User: The target is tRNA 2-thiouridine synthesizing protein A.

Target sequence: MDETSVTEVDVRGLRCPLPALRTLKALRRAPAGGVLNVLADDPLARIDVPNAAREAGAELLAIRPEGAGLSFLIRSAGPNSDPRA

Starting binder: SSKEFEDIVDLLYKVQDKFESPKLLRAVKFLLSALFYENGGDEDYNIENVDWAYYFKDEDVEEELEEARDEIDKLVKAGVKTLKDLIDFIKKLA

The two are predicted to dock like this:
Amino acid sequence: MDETSVTEVDVRGLRCPLPALRTLKALRRAPAGGVLNVLADDPLARIDVPNAAREAGAELLAIRPEGAGLSFLIRSAGPNSDPRA
Amino acid sequence: SSKEFEDIVDLLYKVQDKFESPKLLRAVKFLLSALFYENGGDEDYNIENVDWAYYFKDEDVEEELEEARDEIDKLVKAGVKTLKDLIDFIKKLA
Repeated sequence: MDETSVTEVDVRGLRCPLPALRTLKALRRAPAGGVLNVLADDPLARIDVPNAAREAGAELLAIRPEGAGLSFLIRSAGPNSDPRA
Repeated sequence: SSKEFEDIVDLLYKVQDKFESPKLLRAVKFLLSALFYENGGDEDYNIENVDWAYYFKDEDVEEELEEARDEIDKLVKAGVKTLKDLIDFIKKLA
């Protein structure tokens, strides 16, 4: 396997906007191509986490059920990939 | 309840690109979540009753939370005081 390690970001139990903000911060710190597994159970996470990925210029790879919530797999674009247009 | 919340979330998803800034969108999502979580979606629930201290326990994102709260304060000054007001605000973007 030539994939980089997957970093777990556990934001279950947190309400909007905390899951999105922590996801955004983690993506901005991750190396380019690094993958985060974000765990969230807030009802808005289906919108919040993908929007955080888009804000960071990252790629949402998958959304999967995980216990009572969801798992979001996101590939980082790297620490300095803030899309300021 | 749960279905009503999902319907509003779907509407927000459809109009999210019409927001003037990412900060305003984040503030609207924050407020929507707080209002539904605190009181189950009662349209008359007042924003002033939200338990802000719960959210500001997260020191890791304190600056981002302060920015969202500033945007919420602007919405309140513009007349968005209840969940109904917030839903109407979102619908006007549609």

Expert: All structures and effects on binding here are computational predictions, not measurements.

User: The first trial swaps binder D58->F. Is the variant a weaker or stronger predicted partner for the target?

Expert: Apparently neither. D58, in a loop, touches the target's L18 and forms a salt bridge with R22. Phenylalanine gives up the charge pair but lies against the target's L14, L18 and R22, plausibly an even trade. The starting design remains the parent sequence.

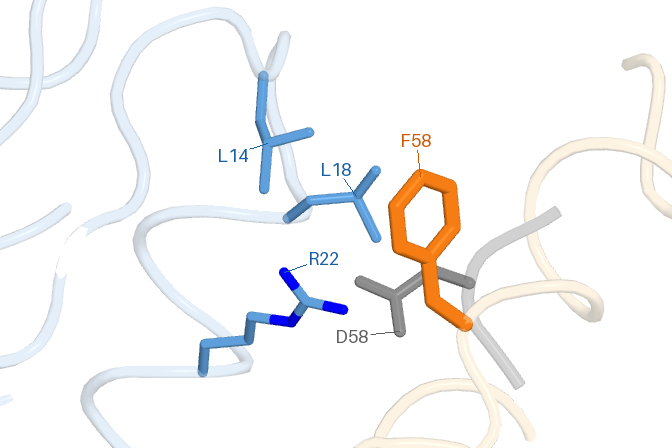
D58->F beside the target's L14, L18 and R22, with the old side chain gray, the new one orange and target residues blue. Throughout, dashed lines are the polar contacts of just the one model drawn; the discussion ignores those that don't recur across predictions.

User: True or false: with E20->A + Y54->K, the binder is predicted to bind less well than the parent sequence.

Expert: False; predicted binding improves, and both swaps carry forward. Loop position 20 has no lasting target contact either way, while loop position 54 loses its contact with the target's R15. Binder V61 gains the target's P17 and L18 as binder L65 loses P17 and L21. These contacts leave the gain unexplained, and neither swap can be credited alone.

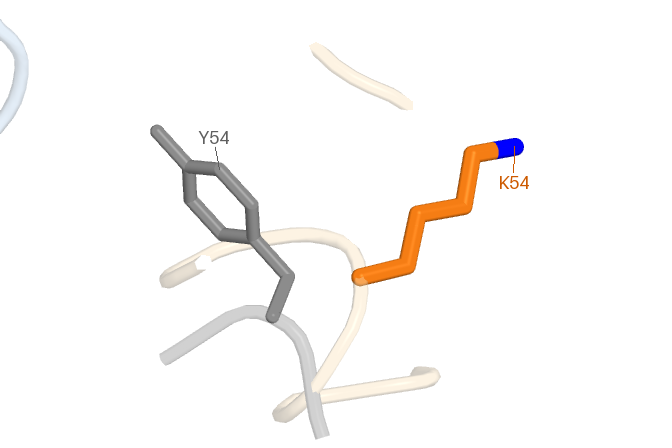
Y54->K, with the old binder laid onto the new pose and no target residue close enough to draw.

User: Is Y55->W predicted to bind the target less well than the parent sequence?

Expert: No, comparable binding is predicted, so the parent sequence stays. The loop tyrosine rests against the target's R15, whereas tryptophan only grazes C16 and P17. Binder E38 loses its salt bridge to the target's R15, but binder E59 gains one to R22, perhaps compensating.

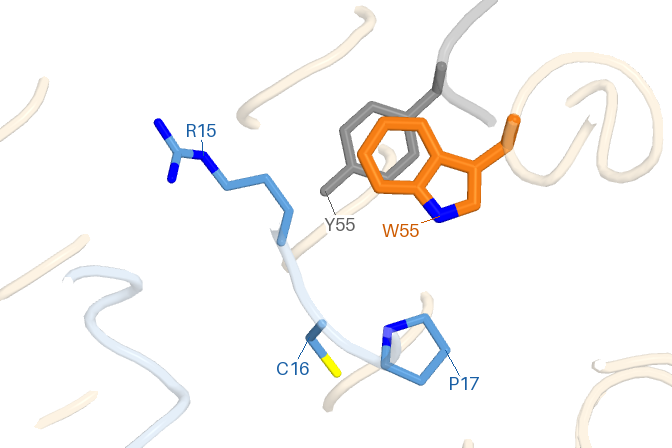
Y55->W near the target's R15, C16 and P17.

User: Could D10->R + F30->L weaken the modelled interaction?

Expert: Unlikely; it should stay similar, and neither swap is kept. In helix 1, position 10 trades a salt bridge with the target's R46 for contact with L44. In helix 2, leucine keeps phenylalanine's contact with the target's P17 and adds L21. The binder also shifts its pose, so the separate effects are hard to read.

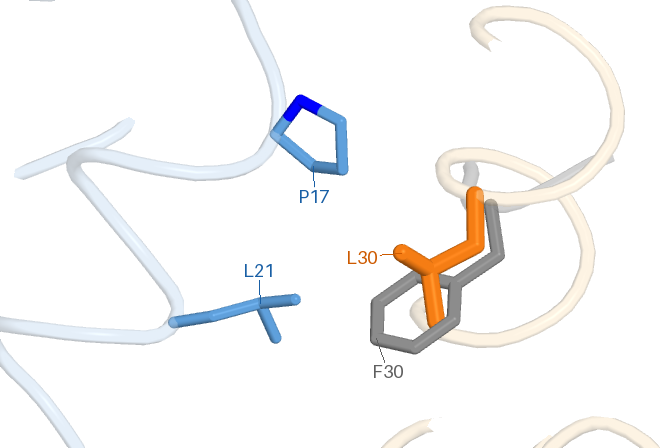
F30->L with the target's P17 and L21, the old binder laid onto the new pose.

User: Does D10->N + E43->P make a weaker or stronger predicted partner?

Expert: Neither, it appears, and the parent sequence stands. Neutral asparagine loses the salt bridge to the target's R46, while binder loop position 43 makes no regular contact before or after. Both trials that remove this bridge hold level, suggesting it is dispensable, though each includes a second swap.

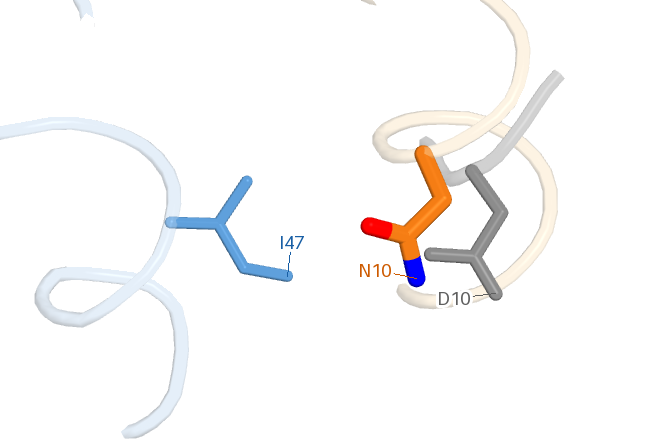
D10->N near the target's I47, with the old binder laid onto the new pose.

User: True or false: E6->R lowers predicted binding.

Expert: False; it is expected to bind just as well, and the swap is set aside. Either side chain reaches from helix 1 to the target's P43. That contact probably relies on the carbon stem both share, leaving the tip's charge unimportant.

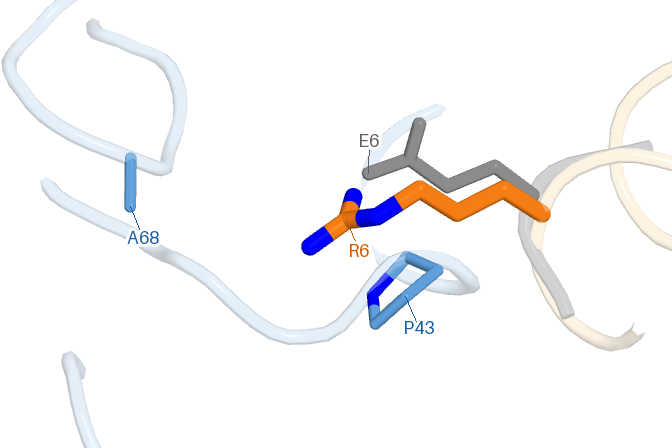
E6->R with the target's P43 and A68.

User: Would one expect F5->A to bind less well than the parent sequence?

Expert: Yes, weaker binding is predicted, so F5 stays. Its ring in helix 1 covers the target's P43 and L44, which alanine cannot reach. Losing that hydrophobic cover is the likely cost, and a new salt bridge from binder D17 to the target's R54 does not appear to repay it.

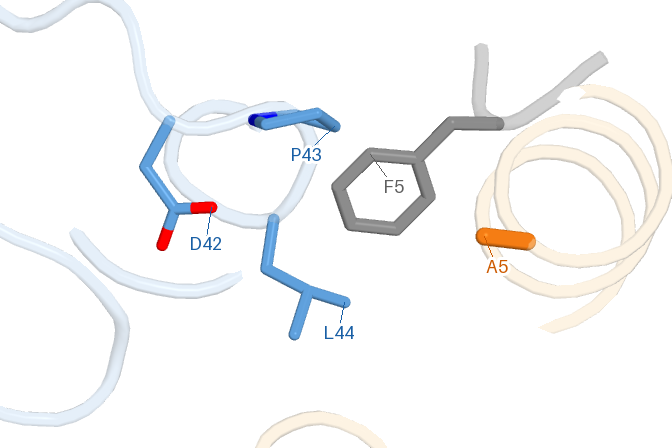
F5->A beside the target's D42, P43 and L44.

User: Could S33->M weaken the interaction?

Expert: Yes, the prediction is that it does, and the swap is dropped. The small serine in helix 2 sits against the target's C16. Methionine also reaches R15 and L44, but binder Y37 loses its hydrogen bond to the target's D42, and binder E38 its salt bridge to R15. The extra bulk probably displaces neighboring interactions.

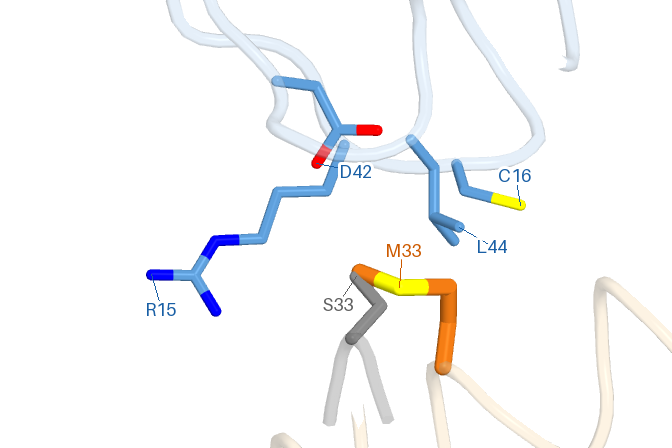
S33->M among the target's R15, C16, D42 and L44.

User: Is Y55->F a weaker or stronger partner in the predictions?

Expert: Apparently neither, so tyrosine remains. Phenylalanine leans on the target's R15 just as tyrosine does, suggesting the hydroxyl adds little. All the aromatics tried at this loop position fare about equally.

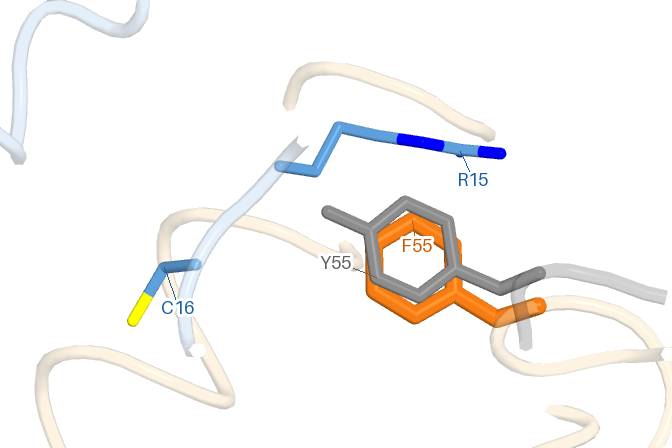
Y55->F next to the target's R15 and C16.

User: True or false: with K29->Y, predicted binding falls below that of the parent sequence.

Expert: False; it is predicted to bind better, and this becomes the parent sequence. Lysine in helix 2 touches the target's I47 and forms a salt bridge with D48. Tyrosine spreads across the target's C16, P17, A20, D48 and N51, while binder P22 and L25 gain contact with N51. Filling this partly nonpolar area seems worth more than the charge pair.

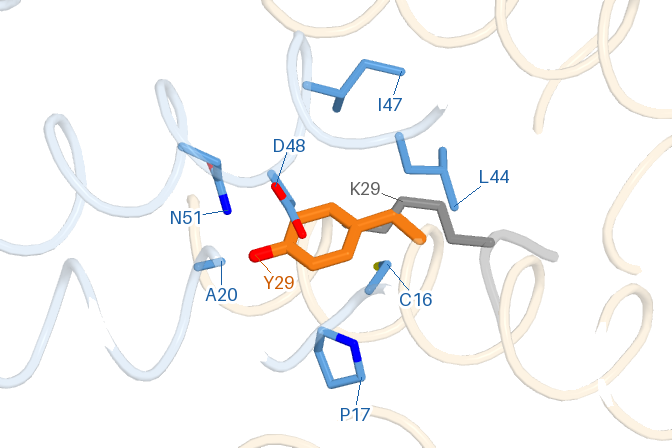
K29->Y amid the target's C16, P17, A20, L44, I47, D48 and N51.

User: Is the Q16->E variant expected to bind the target less well?

Expert: Yes, far weaker binding is predicted, so Q16 stays. This helix 1 glutamine only brushes the target's I47 and R54, yet with glutamate no reliable bound arrangement emerges. Such light contacts do not explain the drop, especially as an acid might be expected to suit arginine. One possibility is that charge is poorly tolerated beside nonpolar I47.

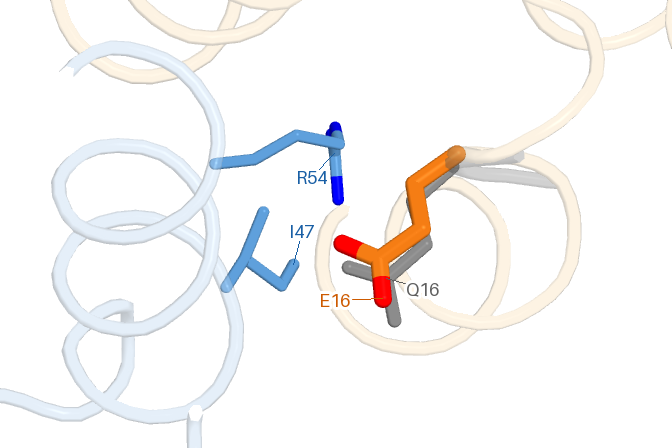
Q16->E near the target's I47 and R54, with the variant laid onto the earlier design's pose.

User: Could D70->K weaken the modelled interaction?

Expert: Unlikely; it should strengthen it, and the swap joins the parent sequence. Neither residue at this helix 3 position keeps up any contact with the target, so the interface offers no explanation. An effect on the binder's own fold or charge balance is conceivable.

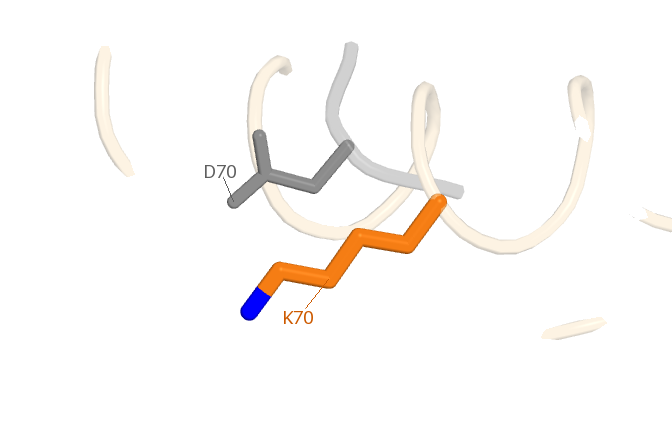
D70->K, with no target residue close enough to draw.

User: Is the L12->I variant a weaker or stronger predicted partner?

Expert: Weaker, it appears, so L12 is retained. Both side chains meet the target's I47 from helix 1. Isoleucine branches closer to the backbone, which may nudge the helices: binder Y13 loses the target's R46, Y29 loses A20 and F30 loses L21, although binder R26 gains P17 and L21.

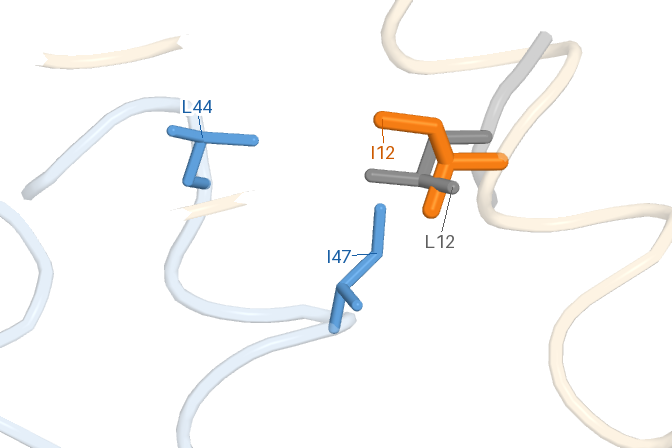
L12->I beside the target's L44 and I47.

User: True or false: V9->L is predicted to bind less well than the parent sequence.

Expert: True, and by a wide predicted margin, so V9 stays. Both residues contact the target's L44 from helix 1. With leucine, however, binder F5 loses the target's P43, Y13 loses R46 and L25 loses I47, while new contacts form elsewhere. The longer side chain may prop the binder away from a snug fit.

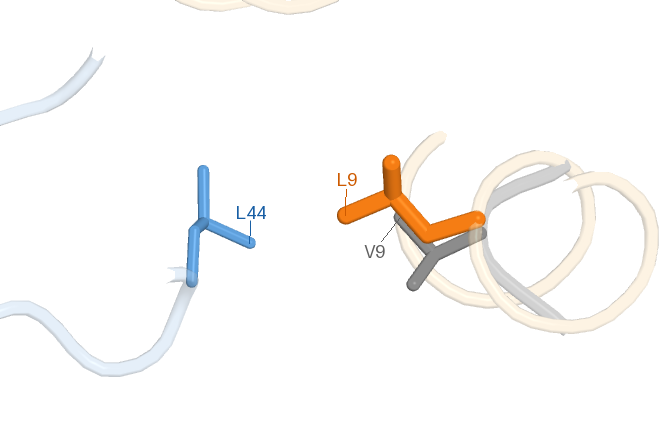
V9->L against the target's L44, with the old binder laid onto the new pose.

User: Would one expect Y29->L + L65->I to bind less well?

Expert: No; one would expect better binding, and both swaps enter the parent sequence. Leucine at 29 leaves the target's C16, P17, A20 and N51, keeps D48 and settles against L44 and I47. In helix 3, I65 reaches the target's L18, where L65 has no persistent contact. Both pair nonpolar side chains with nonpolar target surface, a plausible benefit, but their shares cannot be separated.

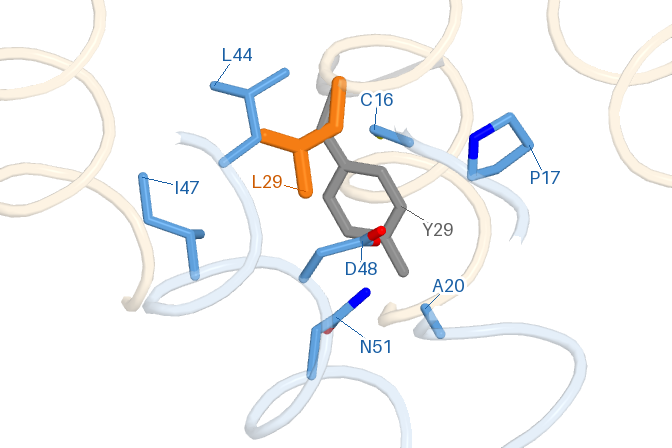
Y29->L among the target's C16, P17, A20, L44, I47, D48 and N51.

User: Could A68->D weaken the interaction?

Expert: Unlikely; predicted binding stays similar, and the swap is not adopted. Alanine in helix 3 makes no regular target contact, and aspartate only skims the target's P17. Binder I65 moves from the target's L18 to L21. Position 68 seems peripheral enough to tolerate a charge.

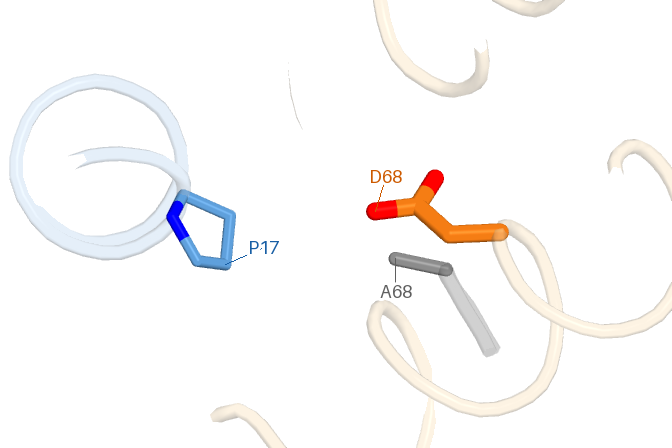
A68->D near the target's P17.

User: Which design comes out best, and what does this target want from a binder?

Expert: The best carries E20->A + K29->L + Y54->K + L65->I + D70->K. It is predicted to bind far better than the start, with a confidently modelled interface.

Final binder: SSKEFEDIVDLLYKVQDKFASPKLLRAVLFLLSALFYENGGDEDYNIENVDWAKYFKDEDVEEEIEEARKEIDKLVKAGVKTLKDLIDFIKKLA

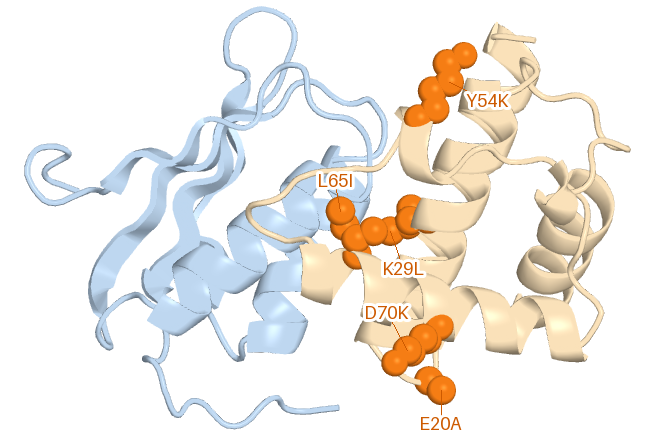
The final complex, with the target pale blue, the binder pale orange and side chains that differ from the start as orange spheres.

The predictions favor closely fitted hydrophobic cover of the target's P43, L44 and I47. That means a large nonpolar side chain such as phenylalanine at binder position 5, compact valine at 9, and leucine rather than isoleucine at 12, with Y13 alongside. At 29, tyrosine is favored over lysine, and leucine does better still when paired with I65. Binder F30, V61 and I65 cover a second patch at the target's P17, L18 and L21.

Among the polar positions, the predictions favor small serine at 33, by the target's C16, and neutral glutamine at 16, which hydrogen-bonds to the target's R54 in the final design. The salt bridges from binder D10 and D58 look replaceable, and positions 6, 55 and 68 tolerate the swaps tried. Lysine at 70 is favored despite lying off the interface. The changes to avoid, by these predictions, are a longer side chain at 9 and glutamate at 16 above all, followed by alanine at 5, isoleucine at 12 and added bulk at 33.